Mutating a minibinder against a bacterial SnoaL-like domain-containing protein

The target is a bacterial SnoaL-like domain-containing protein: MTEDRAEVAPNNGRWTPPDWRAMSGDELRDHLEQMDALAASYQHVYERNRDGTLEDRIATMDKLIPSDAARVWRSYNVPGQGQEVTWSVHEEGLRSLYEVYTDIHHEGVTYQPFPGGFVFQCIYSFTAPDGTEVRFPAALVWYINSAGQVVHINEHFESHNADKWFAVLES

The starting binder is: MELTDEEKDDLAFEKQEELDELFARLREVKEDGDKDDPDTKEEILEIIEEVKEIYEEIIELLPPHKSTYFEKMLKVFLYPKLKR

The predicted pose of the binder on its target:
């Protein structure tokens, strides 16, 4: 038996998966419908970010993420590894990105609910200060507790094109 | 005695909590202050320097595979502030 899988924990133990095997068919359906509804609310945020302001995006997210909940986000930058950040560090990162890049939007947003969360997939797209268009695929796994609150988000980037994102700031 | 990896992660998380207060203060000064007032500009630069110092502490504390995120985001954070 292999033994080294603990290093790939997506949420550092902050999420307990629902016991979907113990749910009745009706309970499971209701739960997945709840996850679908939450995902649709977040899809709306993603669809609006081209036409909306950063503050509109943040205000919409605040309705869905309790202000005192620790949100942990891991950057995909090394296979099997990432770094947890607080919601405030993530939010300031968004503010900084909107100050540097333009035409920020998401293409081809899709989502799939699962017991205890949902997955978003999209292409991030934006324009760097020198006019370069940056596009790369991403997948975000959202983990939802039994109270319907976001407890963790794993964000996975296609790293080759994501590295170009930061390289334009070097020149 | 050197810190364990877990102790380093905990300390880095504590430093992120320090950033929470600085980011809130930075937003408050930017929203409430007169952008043409030299005293307001000086306060913003002081906060930016404090943020930079904490980022640099986190980067030095963590191994490269964990610190890379903070290195990249610090560059984004500083980019528009350095073009004044």
């Amino acid at each position: 038996m292999t033994e080294d899988r603990a290093e790939v924990a997506p949420n550092n133990g902050r999420w307990t998966p629902p016991d979907w095997r113990a749910m009745s068919g009706d309970e499971l359906r209701d739960h997945l419908e709840q996850m679908d509804a939450l995902a649709a609310s977040y899809q709306h945020v993603y669809e609006r970010n081209r036409d909306g302001t950063l503050e509109d995006r943040i205000a919409t997210m605040d309705k869905l993420i309790p202000s005192d909940a620790a949100r942990v986000w891991r950057s995909y930058n090394v296979p099997g590894q990432g770094q947890e950040v607080t919601w405030s560090v993530h939010e300031e990162g968004l503010r900084s990105l909107y100050e540097v890049y333009t035409d920020i939007h998401h293409e081809g947003v899709t989502y799939q609910p699962f017991p205890g969360g949902f997955v978003f997939q999209c292409i991030y797209s934006f324009t760097a200060p020198d006019g370069t268009e940056v596009r790369f695929p991403a997948a975000l796994v959202w983990y939802i507790n039994s109270a319907g609150q976001v407890v963790h988000i794993n964000e996975h980037f296609e790293s080759h094109n994501a590295d170009k994102w930061f390289a334009v700031l070097e020149s | 005695m050197e810190l364990t990896d877990e102790e380093k992660d905990d300390l880095a998380f504590e430093k992120q909590e320090e950033l929470d207060e600085l980011f809130a203060r930075l937003r408050e000064v930017k929203e409430d202050g007169d952008k043409d007032d030299p005293d307001t500009k000086e306060e913003i630069l002081e906060i930016i320097e404090e943020v930079k110092e904490i980022y640099e502490e986190i980067i030095e504390l963590l191994p490269p595979h964990k610190s890379t995120y903070f290195e990249k985001m610090l560059k984004v954070f500083l980019y528009p502030k350095l073009k004044r």

All structures and outcomes here are computational predictions, judged at the binding interface, and none is measured.

1. Q: Is predicted binding better with leucine in place of the binder's Val76 and tyrosine in place of its Lys81, or not? A: Better, yes. Leu76 keeps contact with target Ser96, Leu97, Val100 and Leu169, trading Phe166 for Tyr101. Tyr81 gives up a salt bridge to target Glu99. Leucine may fill this largely nonpolar patch better, though neither mutation is tested alone. This variant becomes the parent sequence, which changes only when a step improves on it.

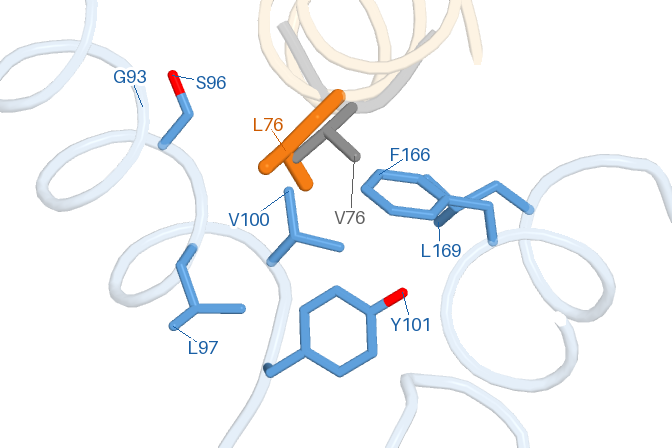
Leucine (new side chain, orange) in place of Val76 (old, gray), with target residues including Leu97, Val100 and Leu169 in blue. Here and below, any dashes link polar atoms that lie close in one sampled model; the text follows the consensus of the predictions, so the two can differ.

2. Q: Do tyrosine in place of Arg27 and asparagine in place of His65 push the binder's predicted affinity up or down? A: Up. Arg27 forms a salt bridge with target Glu92 but sits against the target's positive Arg95. Tyr27 hydrogen-bonds to the former and rests on the latter, plausibly relieving repulsion. Asn65 shifts a hydrogen bond from target Gln81 to the backbone of neighboring Gly80, and may also contribute. Both mutations join the parent sequence.

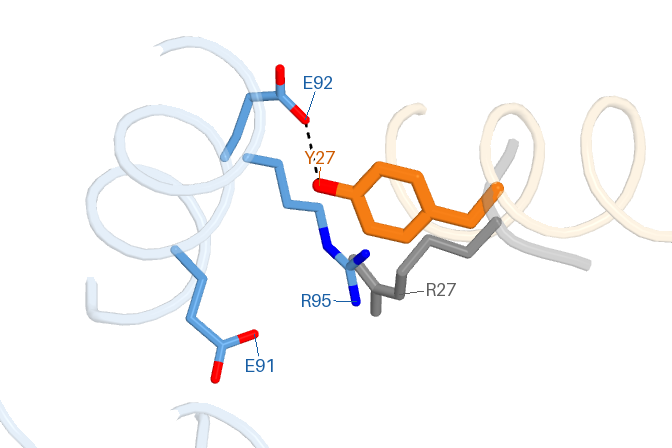
Tyrosine in place of Arg27, beside target Glu92 and Arg95.

3. Q: Good or bad for modelled binding: proline in place of Tyr69 and isoleucine in place of Lys72? A: Very bad. The binder can no longer be placed reliably. In the parent sequence, Tyr69 lies against target Arg74, Gln83 and Val85, while Lys72 pairs with target Asp163 and touches Phe166. Proline may distort the binder's third helix, but isoleucine could share the blame.

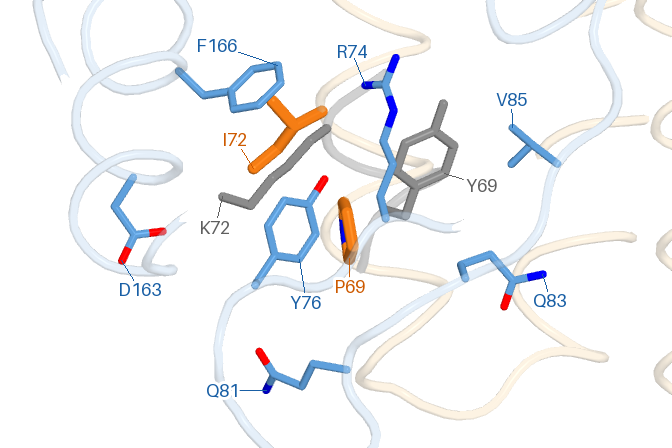
Proline in place of Tyr69 and isoleucine in place of Lys72, overlaid on the parent sequence's pose near target Val85 and Asp163.

4. Q: Would a variant with glutamate in place of Tyr69 and valine in place of Leu76 be a stronger or weaker candidate? A: Weaker, by prediction. Glu69 gains a salt bridge to target Arg74 and a hydrogen bond to target Tyr76, but leaves Val85. Val76 touches target Phe166 instead of Leu169. The new polar bonds apparently cannot make up for poorer nonpolar packing.

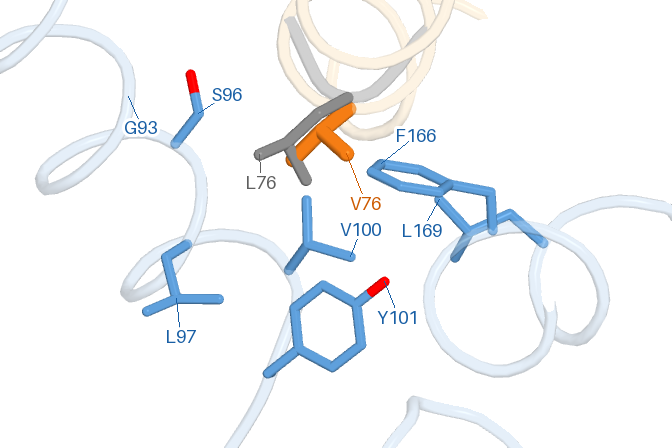
Valine in place of Leu76, among target Val100, Phe166 and Leu169.

5. Q: Are aspartate in place of Phe13 and threonine in place of Lys66 likely to hurt the interaction? A: Yes, they are predicted to hurt it. Phe13, in the first helix, meets target Arg5, Arg71 and Thr86, whereas Asp13 holds no lasting contact. Binder position 66 only grazes the target either way, so losing the ring is the likelier cause.

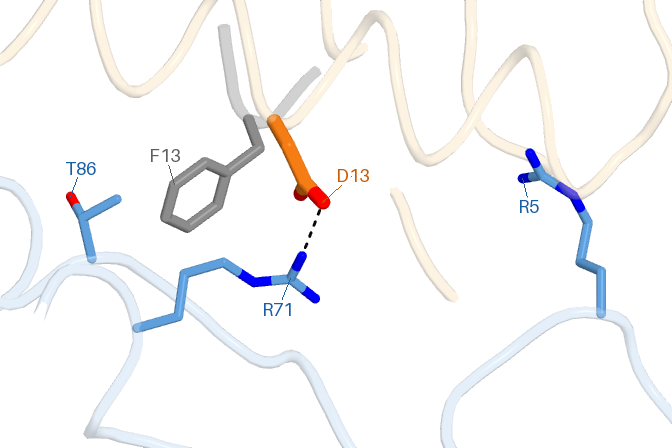
Aspartate in place of Phe13, with target Arg5, Arg71 and Thr86.

6. Q: Is computed binding better with leucine in place of Asp20 and serine in place of Lys72, or not? A: Not. It is far worse, and no dependable binding arrangement emerges. Leucine cannot keep Asp20's hydrogen bond to target Ser88, nor serine Lys72's salt bridge to target Asp163, but the cause remains unresolved.

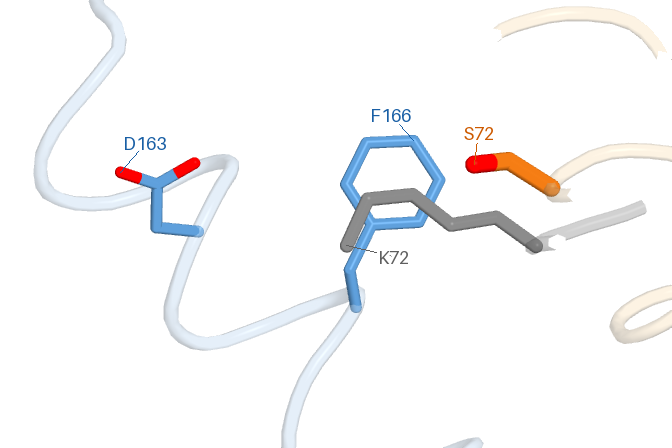
Serine in place of Lys72, with target Asp163 and Phe166.

7. Q: Do tyrosine in place of Phe13 and asparagine in place of Lys72 move expected affinity up or down? A: Neither direction, it seems. Tyr13 retains target Thr86 while losing Arg5 and Arg71. Asn72 loses the salt bridge but stays against target Phe166, suggesting that the charge pair is dispensable.

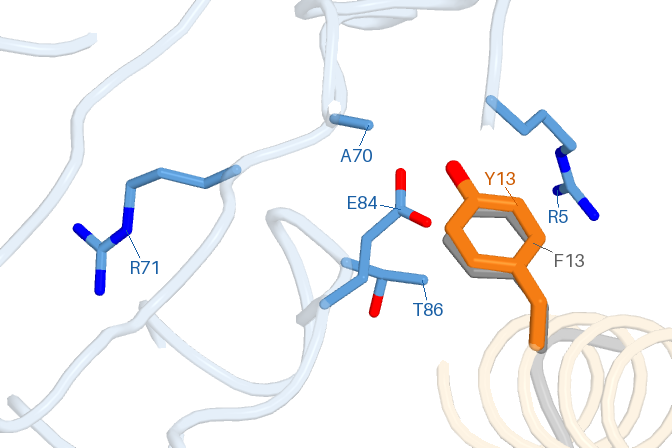
Tyrosine in place of Phe13, near target Arg5, Arg71 and Thr86.

8. Q: Good or bad for predicted binding: arginine in place of Lys72 and phenylalanine in place of Tyr79? A: Neither good nor bad. Arg72 preserves the bridge to target Asp163, and Phe79 still nestles against target Val100, Pro129 and Leu169. That nonpolar surface seems to have little use for tyrosine's hydroxyl.

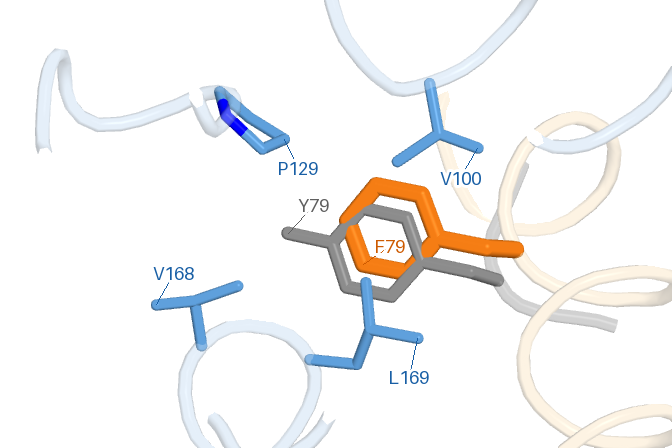
Phenylalanine in place of Tyr79, beside target Val100, Pro129 and Leu169.

9. Q: Would alanine in place of Pro80 make a stronger or weaker candidate? A: Stronger, the prediction says. Pro80 contacts target Glu99 and Val100, and Ala80 contacts target Ser96 and Glu99. Elsewhere, binder Tyr27 and Lys75 gain packing against target Glu92 and Leu169, respectively. Removing proline may let the third helix settle more comfortably. This lone mutation enters the parent sequence.

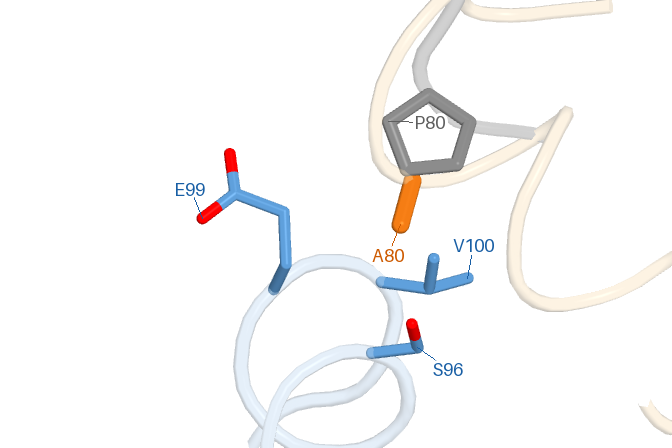
Alanine in place of Pro80, near target Ser96, Glu99 and Val100.

10. Q: Are arginine in place of Thr68 and leucine in place of Met73 expected to hurt the interaction? A: No, it probably stays the same. Thr68 has no stable partner, and Arg68 merely brushes target Ser159 and Asp163. Leu73 loosens methionine's contact with target Gly93, at no evident net cost.

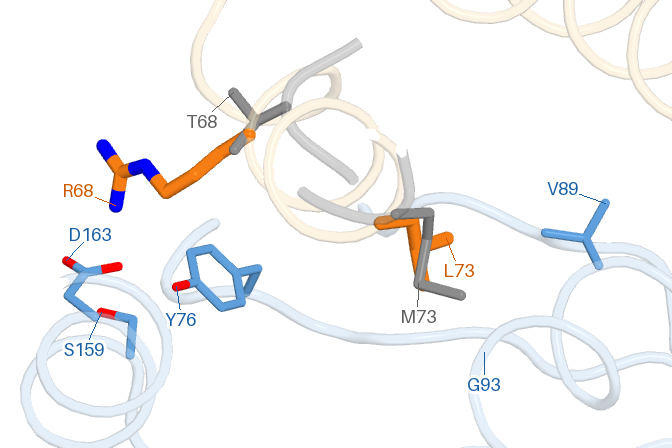
Arginine in place of Thr68 and leucine in place of Met73, with target Gly93, Ser159 and Asp163.

11. Q: Is modelled binding better with valine in place of Leu19, or not? A: Not better; essentially unchanged. Leu19 only skims target Val89, so the shorter valine probably has little to lose by falling out of reach.

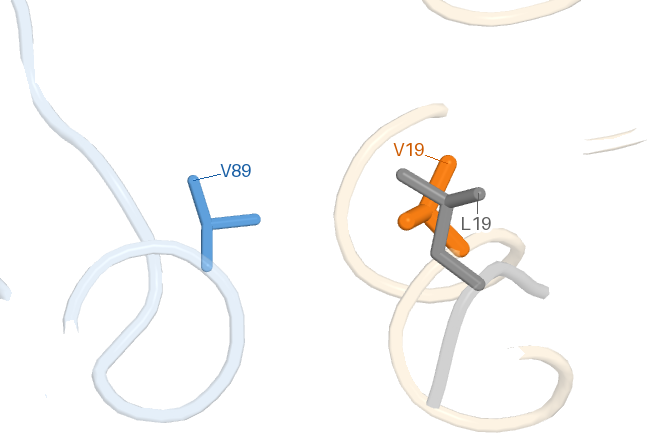
Valine in place of Leu19, with target Val89.

12. Q: Does histidine in place of Phe70 push predicted affinity up or down? A: Neither, apparently. The more polar ring sits more loosely on target Gln83 and Val85, and binder Gln16 and Asp20 lose hydrogen bonds to target Thr86 and Ser88. The contacts do not explain why this is tolerated.

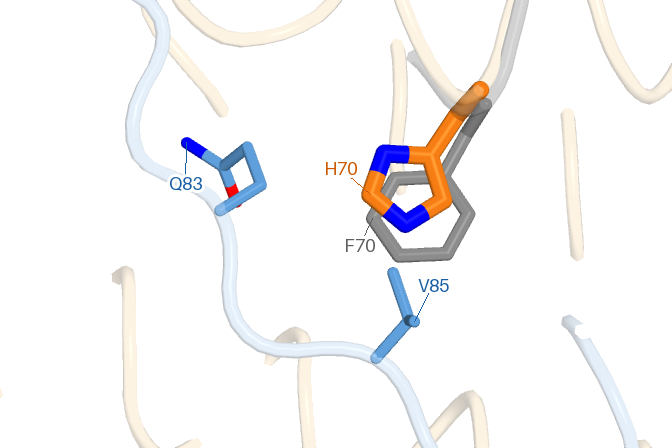
Histidine in place of Phe70, beside target Gln83 and Val85.

13. Q: Good or bad for computed binding: leucine in place of Lys66 and glycine in place of Ala80? A: Bad, by a wide margin. Leu66 reaches target Arg5, where lysine only grazes target Gln81 and Gln83. Gly80 loses target Ser96 and scarcely meets Glu99. Glycine's missing methyl group and flexibility may weaken the helix end, though its effect is not isolated.

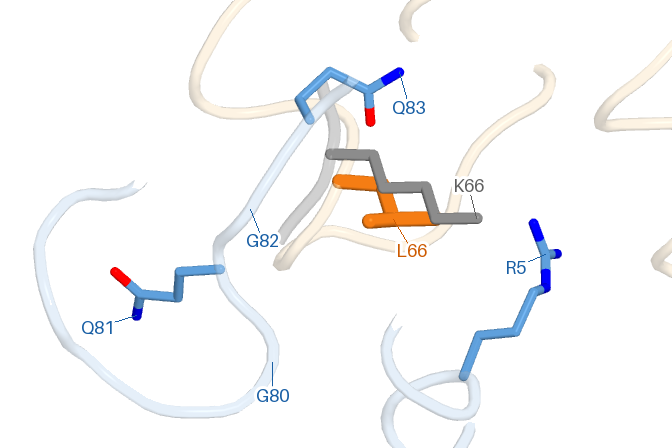
Leucine in place of Lys66, near target Arg5, Gln81 and Gln83.

14. Q: Would alanine in place of Leu19 and arginine in place of Lys83 make a stronger or weaker candidate? A: Neither; it is predicted to be about equivalent. Ala19 drops a faint contact with target Val89, and Arg83, in a loop, picks up one with target Ser171. Both positions look peripheral.

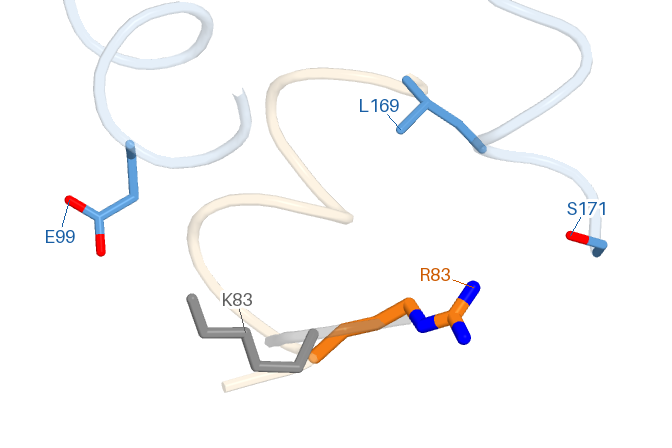
Arginine in place of Lys83, with target Glu99, Leu169 and Ser171.

15. Q: Are asparagine in place of Gln16 and proline in place of Tyr69 likely to hurt the interaction? A: Yes, predicted binding suffers. Gln16 hydrogen-bonds to the target backbone at Glu84 and Thr86, but the shorter Asn16 keeps only the Thr86 bond. Pro69 abandons target Gln83 and Val85. Either loss could be responsible.

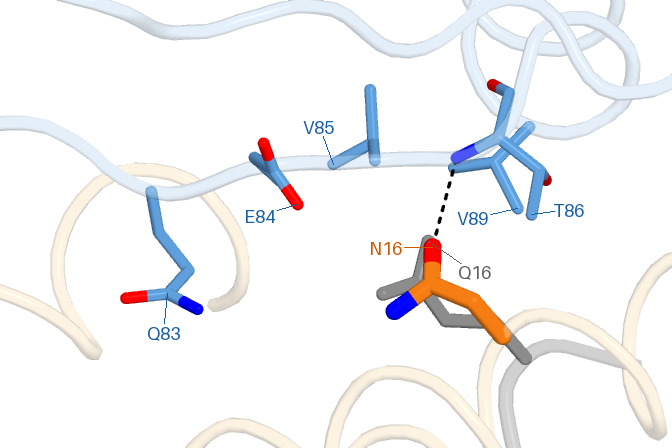
Asparagine in place of Gln16, beside target Glu84, Val85 and Thr86.

16. Q: Is expected binding better with arginine in place of Leu62 and methionine in place of Leu76, or not? A: Not. It is much worse, and the binder's placement becomes uncertain. In the parent sequence, loop residue Leu62 hardly reaches target Gln83, while Leu76 sits against target Ser96, Val100 and Leu169. Without trustworthy new contacts, the reason stays open.

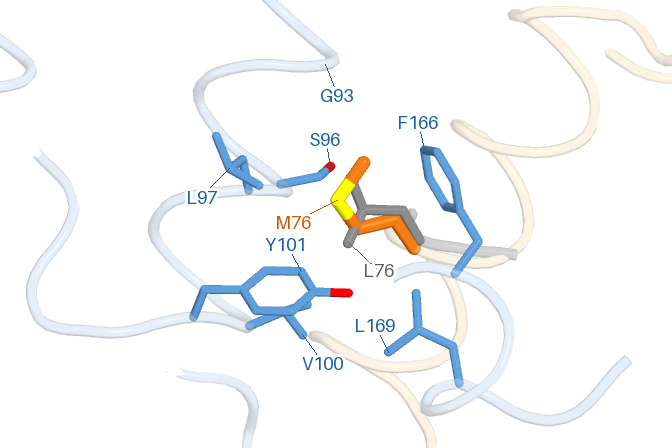
Methionine in place of Leu76, with target Ser96, Val100 and Leu169.

17. Q: Do glycine in place of Gln16 and tyrosine in place of Leu76 send modelled affinity up or down? A: Sharply down. Tyr76 adds contacts with target Leu97, Tyr101 and Phe166, including a hydrogen bond to the Leu97 backbone. Gly16, however, forfeits glutamine's hydrogen bonds and may loosen the first helix. That loss may dominate, or the bulky ring may fit poorly despite touching more.

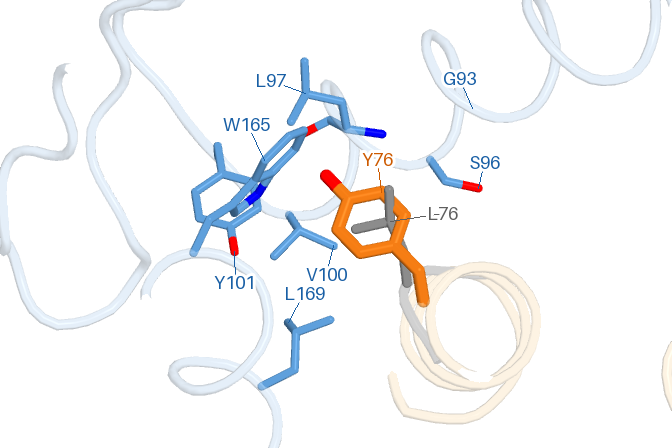
Tyrosine in place of Leu76, among target Leu97, Val100 and Tyr101.

18. Q: Good or bad for predicted binding: valine in place of Lys75 and asparagine in place of Leu76? A: Very bad. Val75 keeps target Leu169 but loses Glu170, and Asn76 loses target Val100. A polar amide is probably costly in this greasy patch, and removing a positive charge near glutamate may add to the damage.

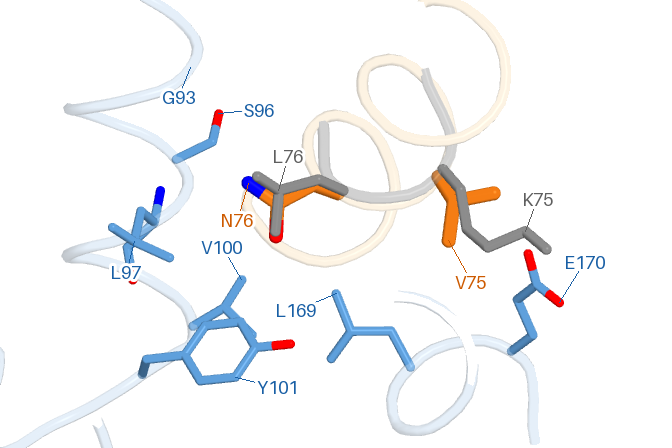
Asparagine in place of Leu76 and valine in place of Lys75, near target Val100, Leu169 and Glu170.

The best design comes from step 9 and carries Tyr27, Asn65, Leu76, Ala80 and Tyr81. It is predicted to bind far better than the starting binder, with a confidently modelled interface: MELTDEEKDDLAFEKQEELDELFARLYEVKEDGDKDDPDTKEEILEIIEEVKEIYEEIIELLPPNKSTYFEKMLKLFLYAYLKR

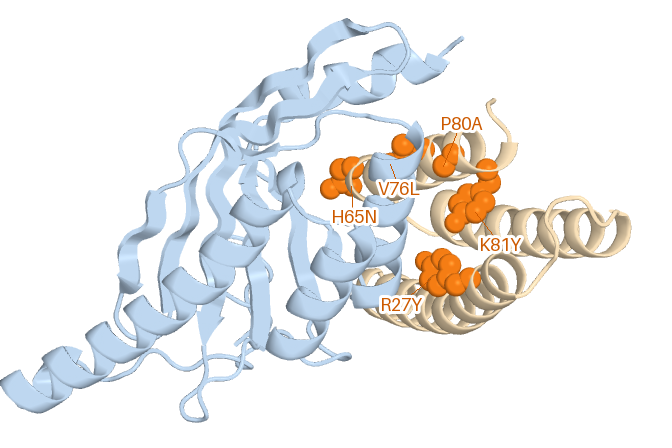
The final complex, with the target pale blue, the binder pale orange and side chains that differ from the start as orange spheres.

Along the binder's first helix, the predictions favor an aromatic ring at 13 against target Thr86, and glutamine at 16, long enough to bond to the target backbone at Glu84 and Thr86. They also favor neutral tyrosine at 27, beside the target's oppositely charged Glu92 and Arg95. Binder Asp20 and Phe23 cover the surface around target Ser88, though their individual worth is untested.

Along the third helix, they favor tyrosine at 69 against target Gln83 and Val85, leucine at 76 and an aromatic ring at 79 against target Val100 and Leu169, and alanine at 80. Binder position 72 accepts lysine, arginine or asparagine, all touching target Phe166, and positions 19, 68, 70, 73 and 83 tolerate the replacements tried.

The predictions argue against proline or glycine at helical contact sites, aspartate at 13, a shorter side chain at 16, isoleucine or serine at 72, and replacing Leu76. Most of these lessons rest on paired mutations, and only alanine at 80 shows a predicted gain on its own.